The target is a DUF4829 domain-containing protein from Hymenobacteraceae.

Target sequence: MQRFRGLQVAKWGGAVATVGGMLVAACNPFAPALDDVPTDPNKLLGNPVTVRGFFERFRASYQLRDSTLYGQLLDRRFTFTFRDFANNVDRSWNRDVEVNTTYRLFQAARTANLQWTQYLPTSDSAFSDTLAYVERSFSLTIEQRDNQTFAGAGSARLVLVRKNRNDPWRMRSWYDRSEF

Starting nanobody, numbered sequentially along the chain: AVQLQASGGGFVQPGGSLRLSCAASGFTLSIIAMGWFRQAPGKEREFVSAINLPIGSTYYADSVKGRFTISRDNSKNTVYLQMNSLRAEDTATYYCAASIFRSFLSRGRAKFDYWGQGTQVTVSS

Predicted complex (target, then binder):
């Protein structure tokens, strides 16, 4: 996003009256156009202190096929839960299974293009400093290294947690609501 | 590509048993679910059974529940369908299938990405 030309516009906006220096500054054609050199990994990958940044980093882990980055988004007590509709009970797997399963997918993929699309209605009672219920729709395209391409879409209903408002969000649970 | 080789079909009398096997080979690393479908002549293909490979959770169509058992052999990328108490209505071509997406399992129907050649099961007196 070049809306602010990075720090120059935003920082100088607050000092515009004092920065008549933009008028005084020699217009160096090399200087202020630097808008795509990230020095902060949170800015490049998404900052998980915000819900939006969590999803950006989730997407980045897929785009990079980096299962270590993905695993860092998971709370230690993470569960993936799905409905066993034959027995009308939930079943789940833990964080270790989730990381291994994702590792295997990433190893098989030449590309993994994940797009988060919409926020979907969920319970909004969990908008606290330490707990967030979020559901988003997505599309995912996987090009496997054998040149086969697979595409899918769906929604992910997540529970995000953190200890304090300044800590990164981590995924405590992922609910799959499909039926067979 | 992934090859799914189904075998173990045949002719059996009502009340008999058969065991189907499906071996996955080739590019199998990302397969997260395997299952069985069947199609009788003049009918649509229907779901029979599936297994979630990471934890071994199993799923069955109502018509086969209690008679059929799906299982897996992780070391060989093979799943099995033990079919007991076979009935004439179980006569069909049985297809093995595999999926790479958990999301396809969560979208209200089992959608599978790879399909094998069928194996014929015929139940007749």
């Amino acid at each position: 996003m070049q809306r602010f030309r990075g720090l120059q516009v935003a920082k100088w906006g607050g000092a515009v009256a004092t920065v008549g220096g933009m008028l005084v500054a020699a217009c160096n054609p090399f200087a202020p156009a630097l808008d795509d050199v990230p020095t902060d990994p949170n800015k490049l990958l998404g900052n998980p202190v915000t819900v939006r940044g969590f999803f950006e980093r989730f997407r980045a882990s897929y785009q990079l096929r980096d299962s270590t980055l993905y695993g860092q988004l998971l709370d230690r007590r993470f569960t993936f839960t799905f409905r066993d509709f034959a027995n009308n009970v939930d079943r789940s797997w833990n964080r270790d299974v989730e990381v291994n399963t994702t590792y295997r997918l990433f190893q098989a993929a030449r590309t993994a293009n994940l797009q988060w699309t919409q926020y979907l209605p969920t319970s909004d009672s969990a908008f606290s400093d330490t707990l967030a219920y979020v559901e988003r729709s997505f599309s995912l395209t996987i090009e496997q290294r054998d040149n086969q391409t697979f595409a899918g879409a769906g929604s992910a209903r997540l529970v995000l947690v953190r200890k304090n408002r300044n800590d990164p969000w981590r995924m405590r649970s992922w609910y799959d609501r499909s039926e067979f | 590509a992934v090859q799914l080789q189904a075998s173990g079909g045949g002719f059996v009398q009502p009340g008999g048993s058969l065991r189907l096997s499906c071996a996955a080979s080739g590019f199998t690393l990302s397969i997260i679910a395997m299952g069985w479908f069947r199609q009788a002549p003049g009918k649509e293909r229907e779901f029979v059974s599936a297994i979630n490979l990471p934890i071994g959770s199993t799923y069955y169509a109502d018509s086969v529940k209690g008679r059929f058992t799906i299982s897996r052999d992780n070391s060989k990328n093979t799943v099995y369908l033990q079919m007991n108490s076979l009935r004439a209505e179980d006569t069909a071509t049985y297809y093995c299938a595999a999926s790479i997406f958990r999301s396809f399992l969560s979208r209200g129907r089992a959608k599978f990405d790879y399909w094998g050649q069928g194996t014929q099961v015929t139940v007749s007196s």

All structures and binding changes described here are computational predictions, not experimental observations.

## Arginine 107 to isoleucine

Arg107, in the binder's CDR3 loop, only grazed the target's Ser178 and Glu179. Isoleucine here was predicted to impair binding severely. It brushed target Asp84, Phe85 and Ala86 in a shifted pose, and binder Ile32 lost target Thr101. A hydrophobic side chain may suit these acidic surroundings less well than a positive one.

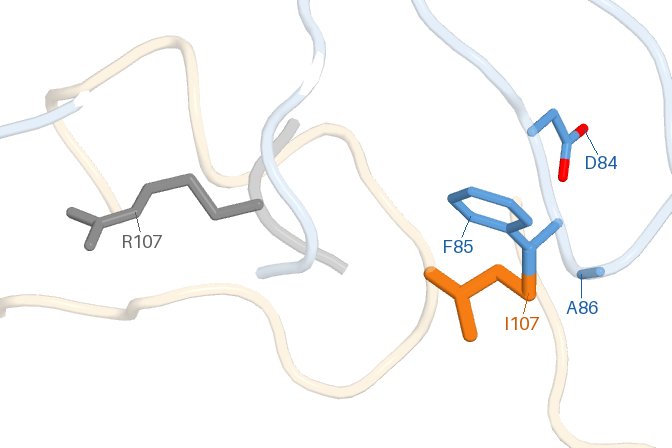
Arginine 107 (gray, overlaid on the new pose) to isoleucine (orange), with target Asp84, Phe85 and Ala86 (blue). These views use one predicted model apiece and draw its polar contacts as dashes; a bond that most other predictions lack is treated as absent in the text.

## Leucine 29 to methionine

In CDR1, Leu29 lay against the target's helical Arg104, Gln107 and Ala108, with a backbone hydrogen bond to Arg104. Methionine left predicted binding essentially unchanged, and leucine stayed. The mutant traded target Ala108 for Tyr103 but kept the other contacts, which probably explains the tolerance.

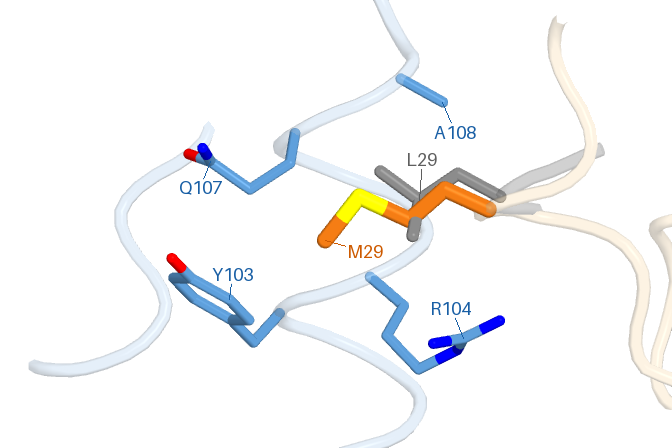
Leucine 29 to methionine, with target Tyr103, Arg104, Gln107 and Ala108.

## Phenylalanine 104 to glycine

The binder's Phe104, in CDR3, had no consistent target partner. With glycine, the modelled interaction got weaker. Glycine found no partner either, but the pose moved, perhaps because the loop became more flexible.

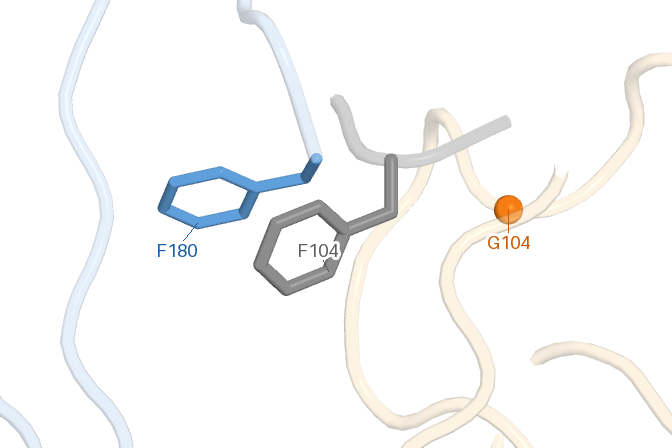
Phenylalanine 104 to glycine, with target Phe180.

## Serine 106 to proline

Ser106 of CDR3 rested against target Ser178. The proline mutant underperformed badly in silico. Proline merely skimmed target Ala86, although binder Phe101 gained target Gly152 and binder Lys111 hydrogen-bonded to the backbone of target Ala151. Proline restricts the backbone and lacks a hydroxyl, so the loop may need something small and polar here.

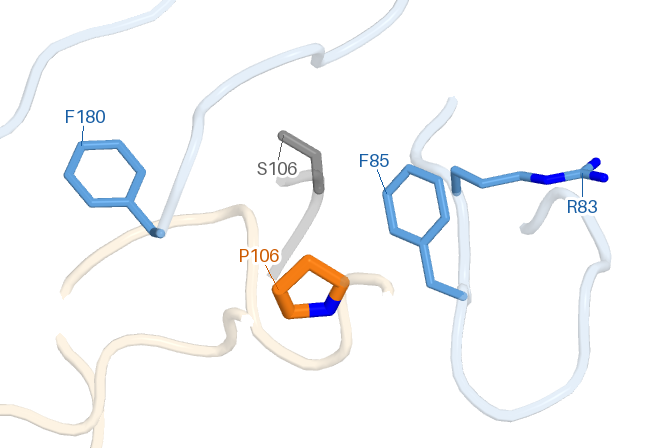
Serine 106 to proline, with target Arg83, Phe85 and Phe180.

## Leucine 105 to valine

CDR3's Leu105 leaned on target Phe180. Shortening it to valine was predicted to impair binding. Valine made only glancing contact with target Phe82, suggesting that leucine's reach or shape mattered.

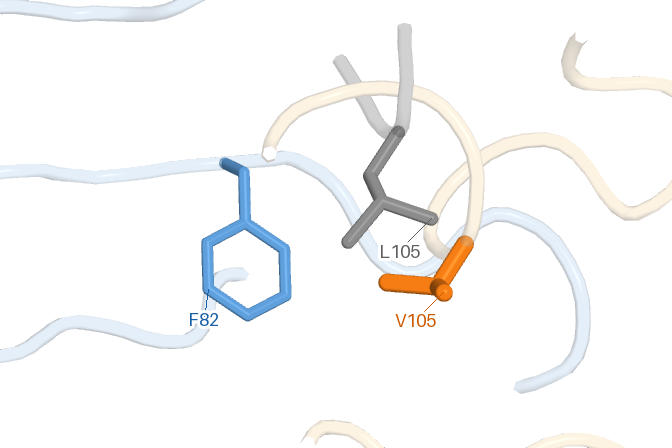
Leucine 105 to valine, with target Phe82.

## Glycine 108 to serine

Gly108, also in CDR3, made no lasting contact with the target. Serine weakened the modelled interaction. It too lacked a partner, while a shifted pose brought binder Phe104 against target Phe138, Leu140 and Trp174. These gains do not explain the decline; the loop may need glycine's backbone freedom.

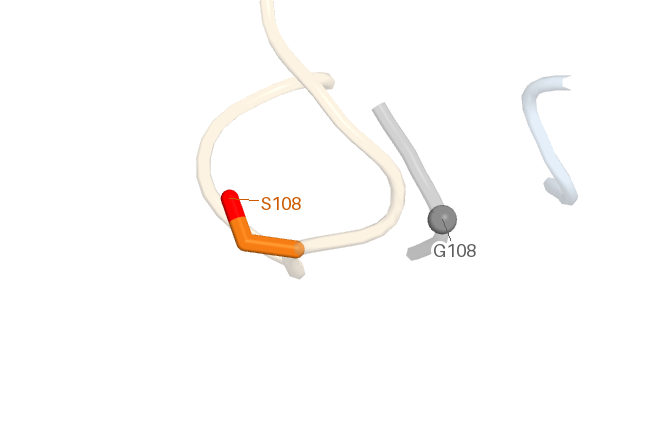
Glycine 108 to serine, with no target residue near enough to draw.

## Isoleucine 100 to threonine

Ile100 of CDR3 sat on the target's strand residues Ile142 and Phe150. The change to threonine was predicted to impair binding greatly. The mutant could not be placed reliably on the target, leaving its contacts uncertain. A smaller, polar side chain probably matches this hydrophobic patch poorly.

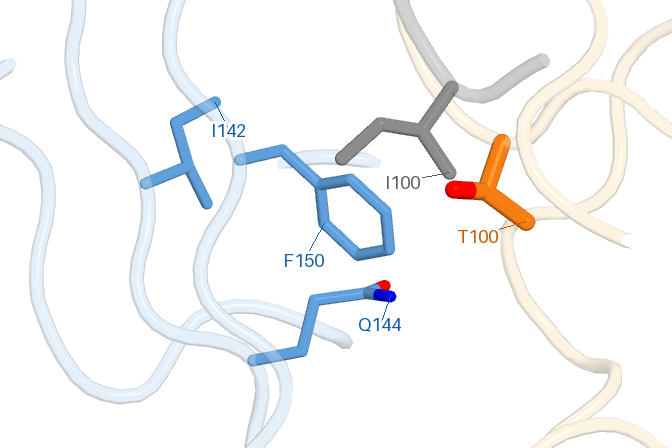
Isoleucine 100 to threonine, with target Ile142, Gln144 and Phe150.

## Arginine 107 to valine

The parent's Arg107, in light contact with target Ser178 and Glu179, became valine. This mutant underperformed in silico. Valine held no stable contact, the pose moved, and binder Phe101 lost target Ala151. As with isoleucine, losing a long, positive side chain near Glu179 may have been the cost.

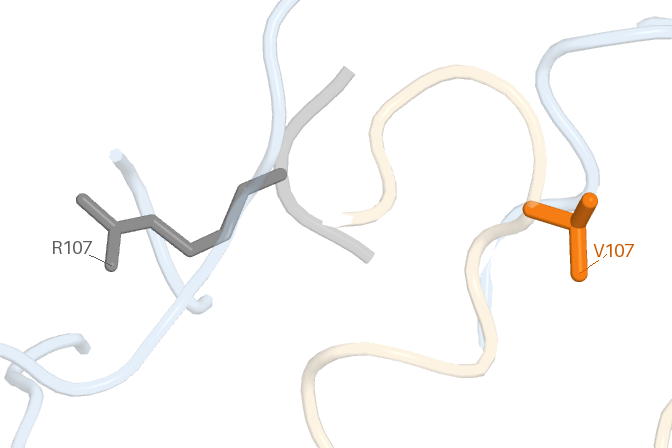
Arginine 107 to valine, with no target residue within drawing range.

## Phenylalanine 27 to glutamate

Phe27 in CDR1 touched target Ala108, Gln144, Arg145 and Asp146. With glutamate, the modelled interaction got stronger, and this mutant became the parent. In an altered pose, Glu27 lay against target Arg145, and binder Ala1 against target Asp146. A charged side chain plausibly suits this polar loop better than an aromatic ring, although no salt bridge appeared.

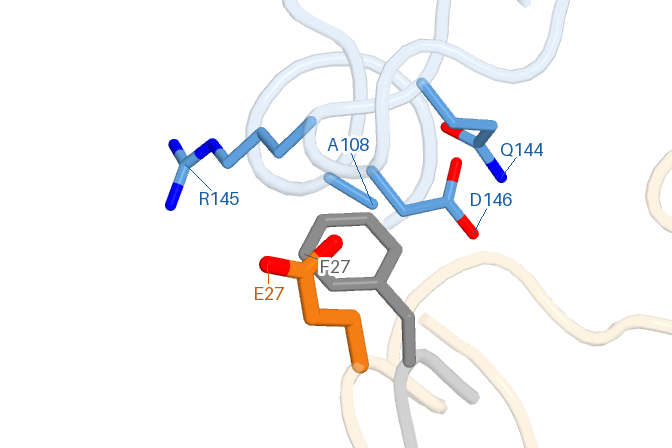
Phenylalanine 27 to glutamate, with target Ala108, Gln144, Arg145 and Asp146.

## Arginine 102 to asparagine

CDR3's Arg102 nestled against target Phe80, Trp93 and Trp174 and formed a salt bridge with Glu98. Asparagine made the modelled interaction far weaker. It found no regular partner, and as the pose shifted, binder Ile32, Ile100 and Ser103 lost target Thr101, Ile142 and Asp176, respectively. Arginine likely anchors the loop, since its flat, positive group suits both aromatic rings and a carboxylate, whereas asparagine is short and neutral.

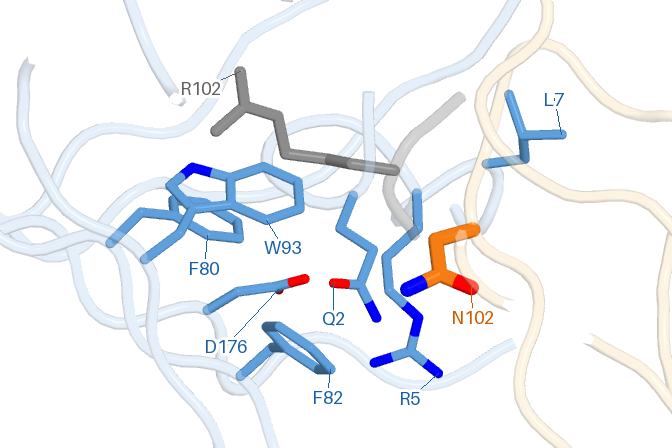
Arginine 102 to asparagine, with target residues including Phe80, Phe82, Trp93 and Asp176.

## Leucine 105 to glutamine

In the Glu27 parent, Leu105 no longer touched the target consistently. Glutamine here underperformed by a wide margin in silico. It reached target Phe180 in a changed pose, so an added contact need not help. Together with valine, this suggests that leucine supports the loop's shape.

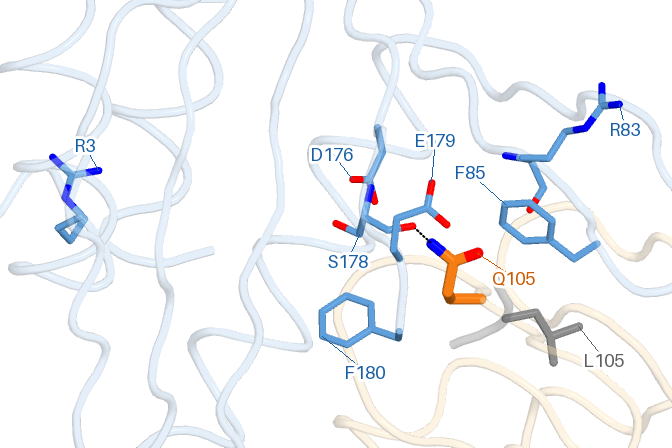
Leucine 105 to glutamine, with target residues including Phe85, Ser178, Glu179 and Phe180.

## Phenylalanine 104 to glutamine

Binder Phe104 still lacked a steady partner on the target. Replacing it with glutamine was predicted to impair binding. Glutamine was equally unengaged; binder Ser106 gained target Phe85, while binder Ile100 lost target Ile142. Since glycine also fell short, the ring may help organize CDR3.

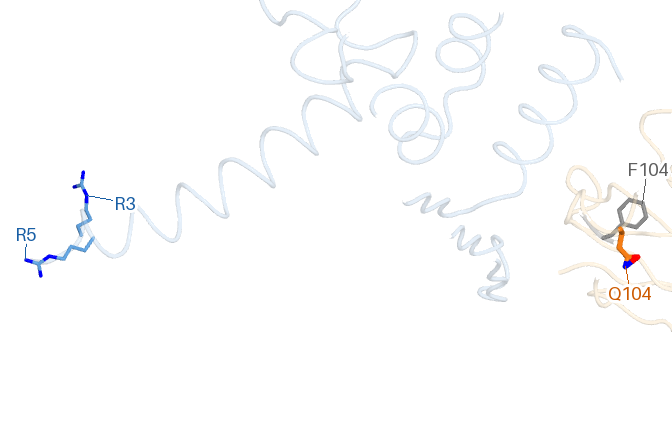
Phenylalanine 104 to glutamine, with target Arg3 and Arg5.

## Tyrosine 114 to methionine

At the end of CDR3, Tyr114 pressed against target Phe150. The methionine mutant outperformed the parent in silico and replaced it, carrying Glu27 along. Met114 retained Phe150 as the pose adjusted. Binder Ala1 moved its packing from target Asp146 to Gln148, and binder Val2 gained backbone hydrogen bonds to both. The slimmer, flexible side chain may have let the binder's N-terminus settle there.

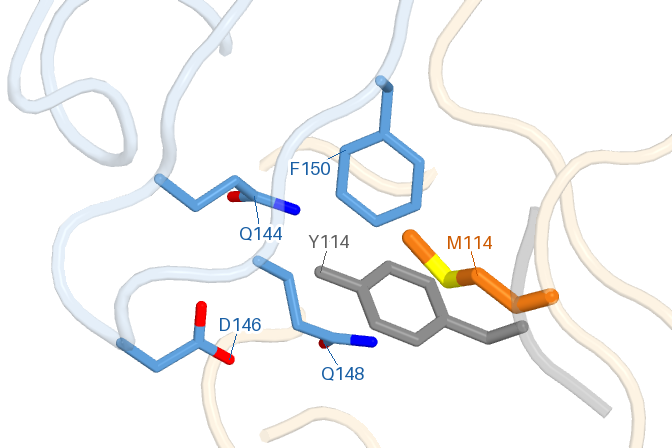
Tyrosine 114 to methionine, with target Gln144, Asp146, Gln148 and Phe150.

## Isoleucine 100 to tyrosine

In the new parent, Ile100 still covered target Ile142 and Phe150. Tyrosine sharply weakened the modelled interaction. It kept Phe150 and hydrogen-bonded to target Gln144, but left Ile142. The binder shifted, gaining some contacts while its Glu27, Ile32 and Ile55 lost target Ala108, Thr101 and Phe82, respectively. Taken with threonine, this points to a site that prefers a medium-sized aliphatic residue.

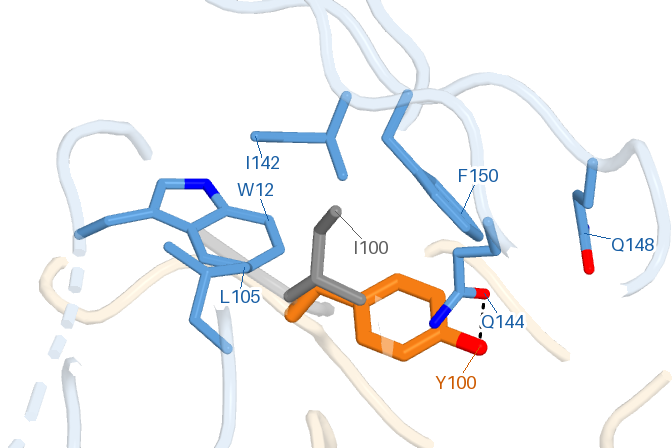
Isoleucine 100 to tyrosine, with target residues including Ile142, Gln144 and Phe150.

## Serine 106 to phenylalanine

The parent's Ser106 now hydrogen-bonded to the backbone of target Ser178. Phenylalanine was predicted to impair binding, so serine stayed. The ring met target Phe82, but the hydrogen bond disappeared and binder Ala1 lost target Gln148. As with proline, new contacts apparently could not replace serine's fit beside Ser178.

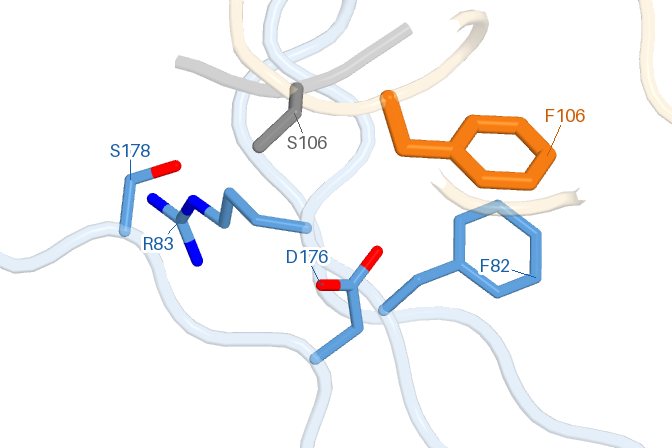
Serine 106 to phenylalanine, with target Phe82, Arg83, Asp176 and Ser178.

## What the target wants

The best design carried two changes, phenylalanine 27 to glutamate and tyrosine 114 to methionine. It far outperformed the starting nanobody in silico, and its interface was predicted with confidence.

Final sequence: AVQLQASGGGFVQPGGSLRLSCAASGETLSIIAMGWFRQAPGKEREFVSAINLPIGSTYYADSVKGRFTISRDNSKNTVYLQMNSLRAEDTATYYCAASIFRSFLSRGRAKFDMWGQGTQVTVSS

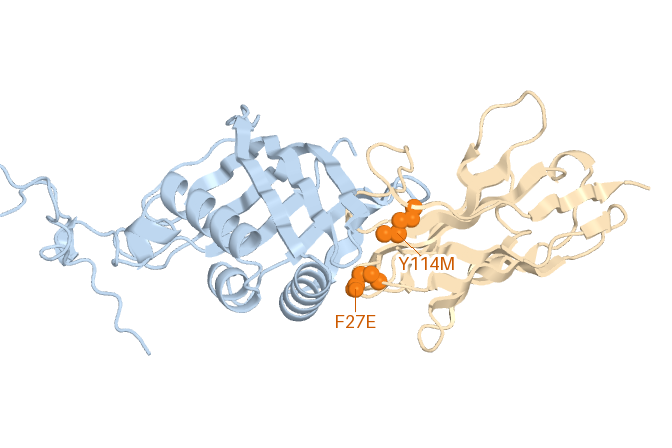
The final complex, with the target pale blue, the binder pale orange, and binder Glu27 and Met114 as orange spheres.

The predictions favor an interface built around CDR3. Binder position 102 calls for arginine, facing target Phe80, Trp93, Trp174 and Glu98. Position 100 suits isoleucine on target Ile142 and Phe150, and position 106 a small, polar serine beside target Ser178. At the edge, the model prefers glutamate at binder position 27, near the target's polar loop, and methionine at 114, on target Phe150. Leucine and methionine serve about equally at binder position 29.

The predictions disfavor a short, neutral residue at binder position 102, polar or bulky replacements at 100, proline or an aromatic ring at 106, and branched hydrophobic residues in place of Arg107, which formed a salt bridge with target Glu179 in the final model. They also favor keeping the binder's Phe104, Leu105 and Gly108: these made little direct contact, yet every change tried there weakened predicted binding.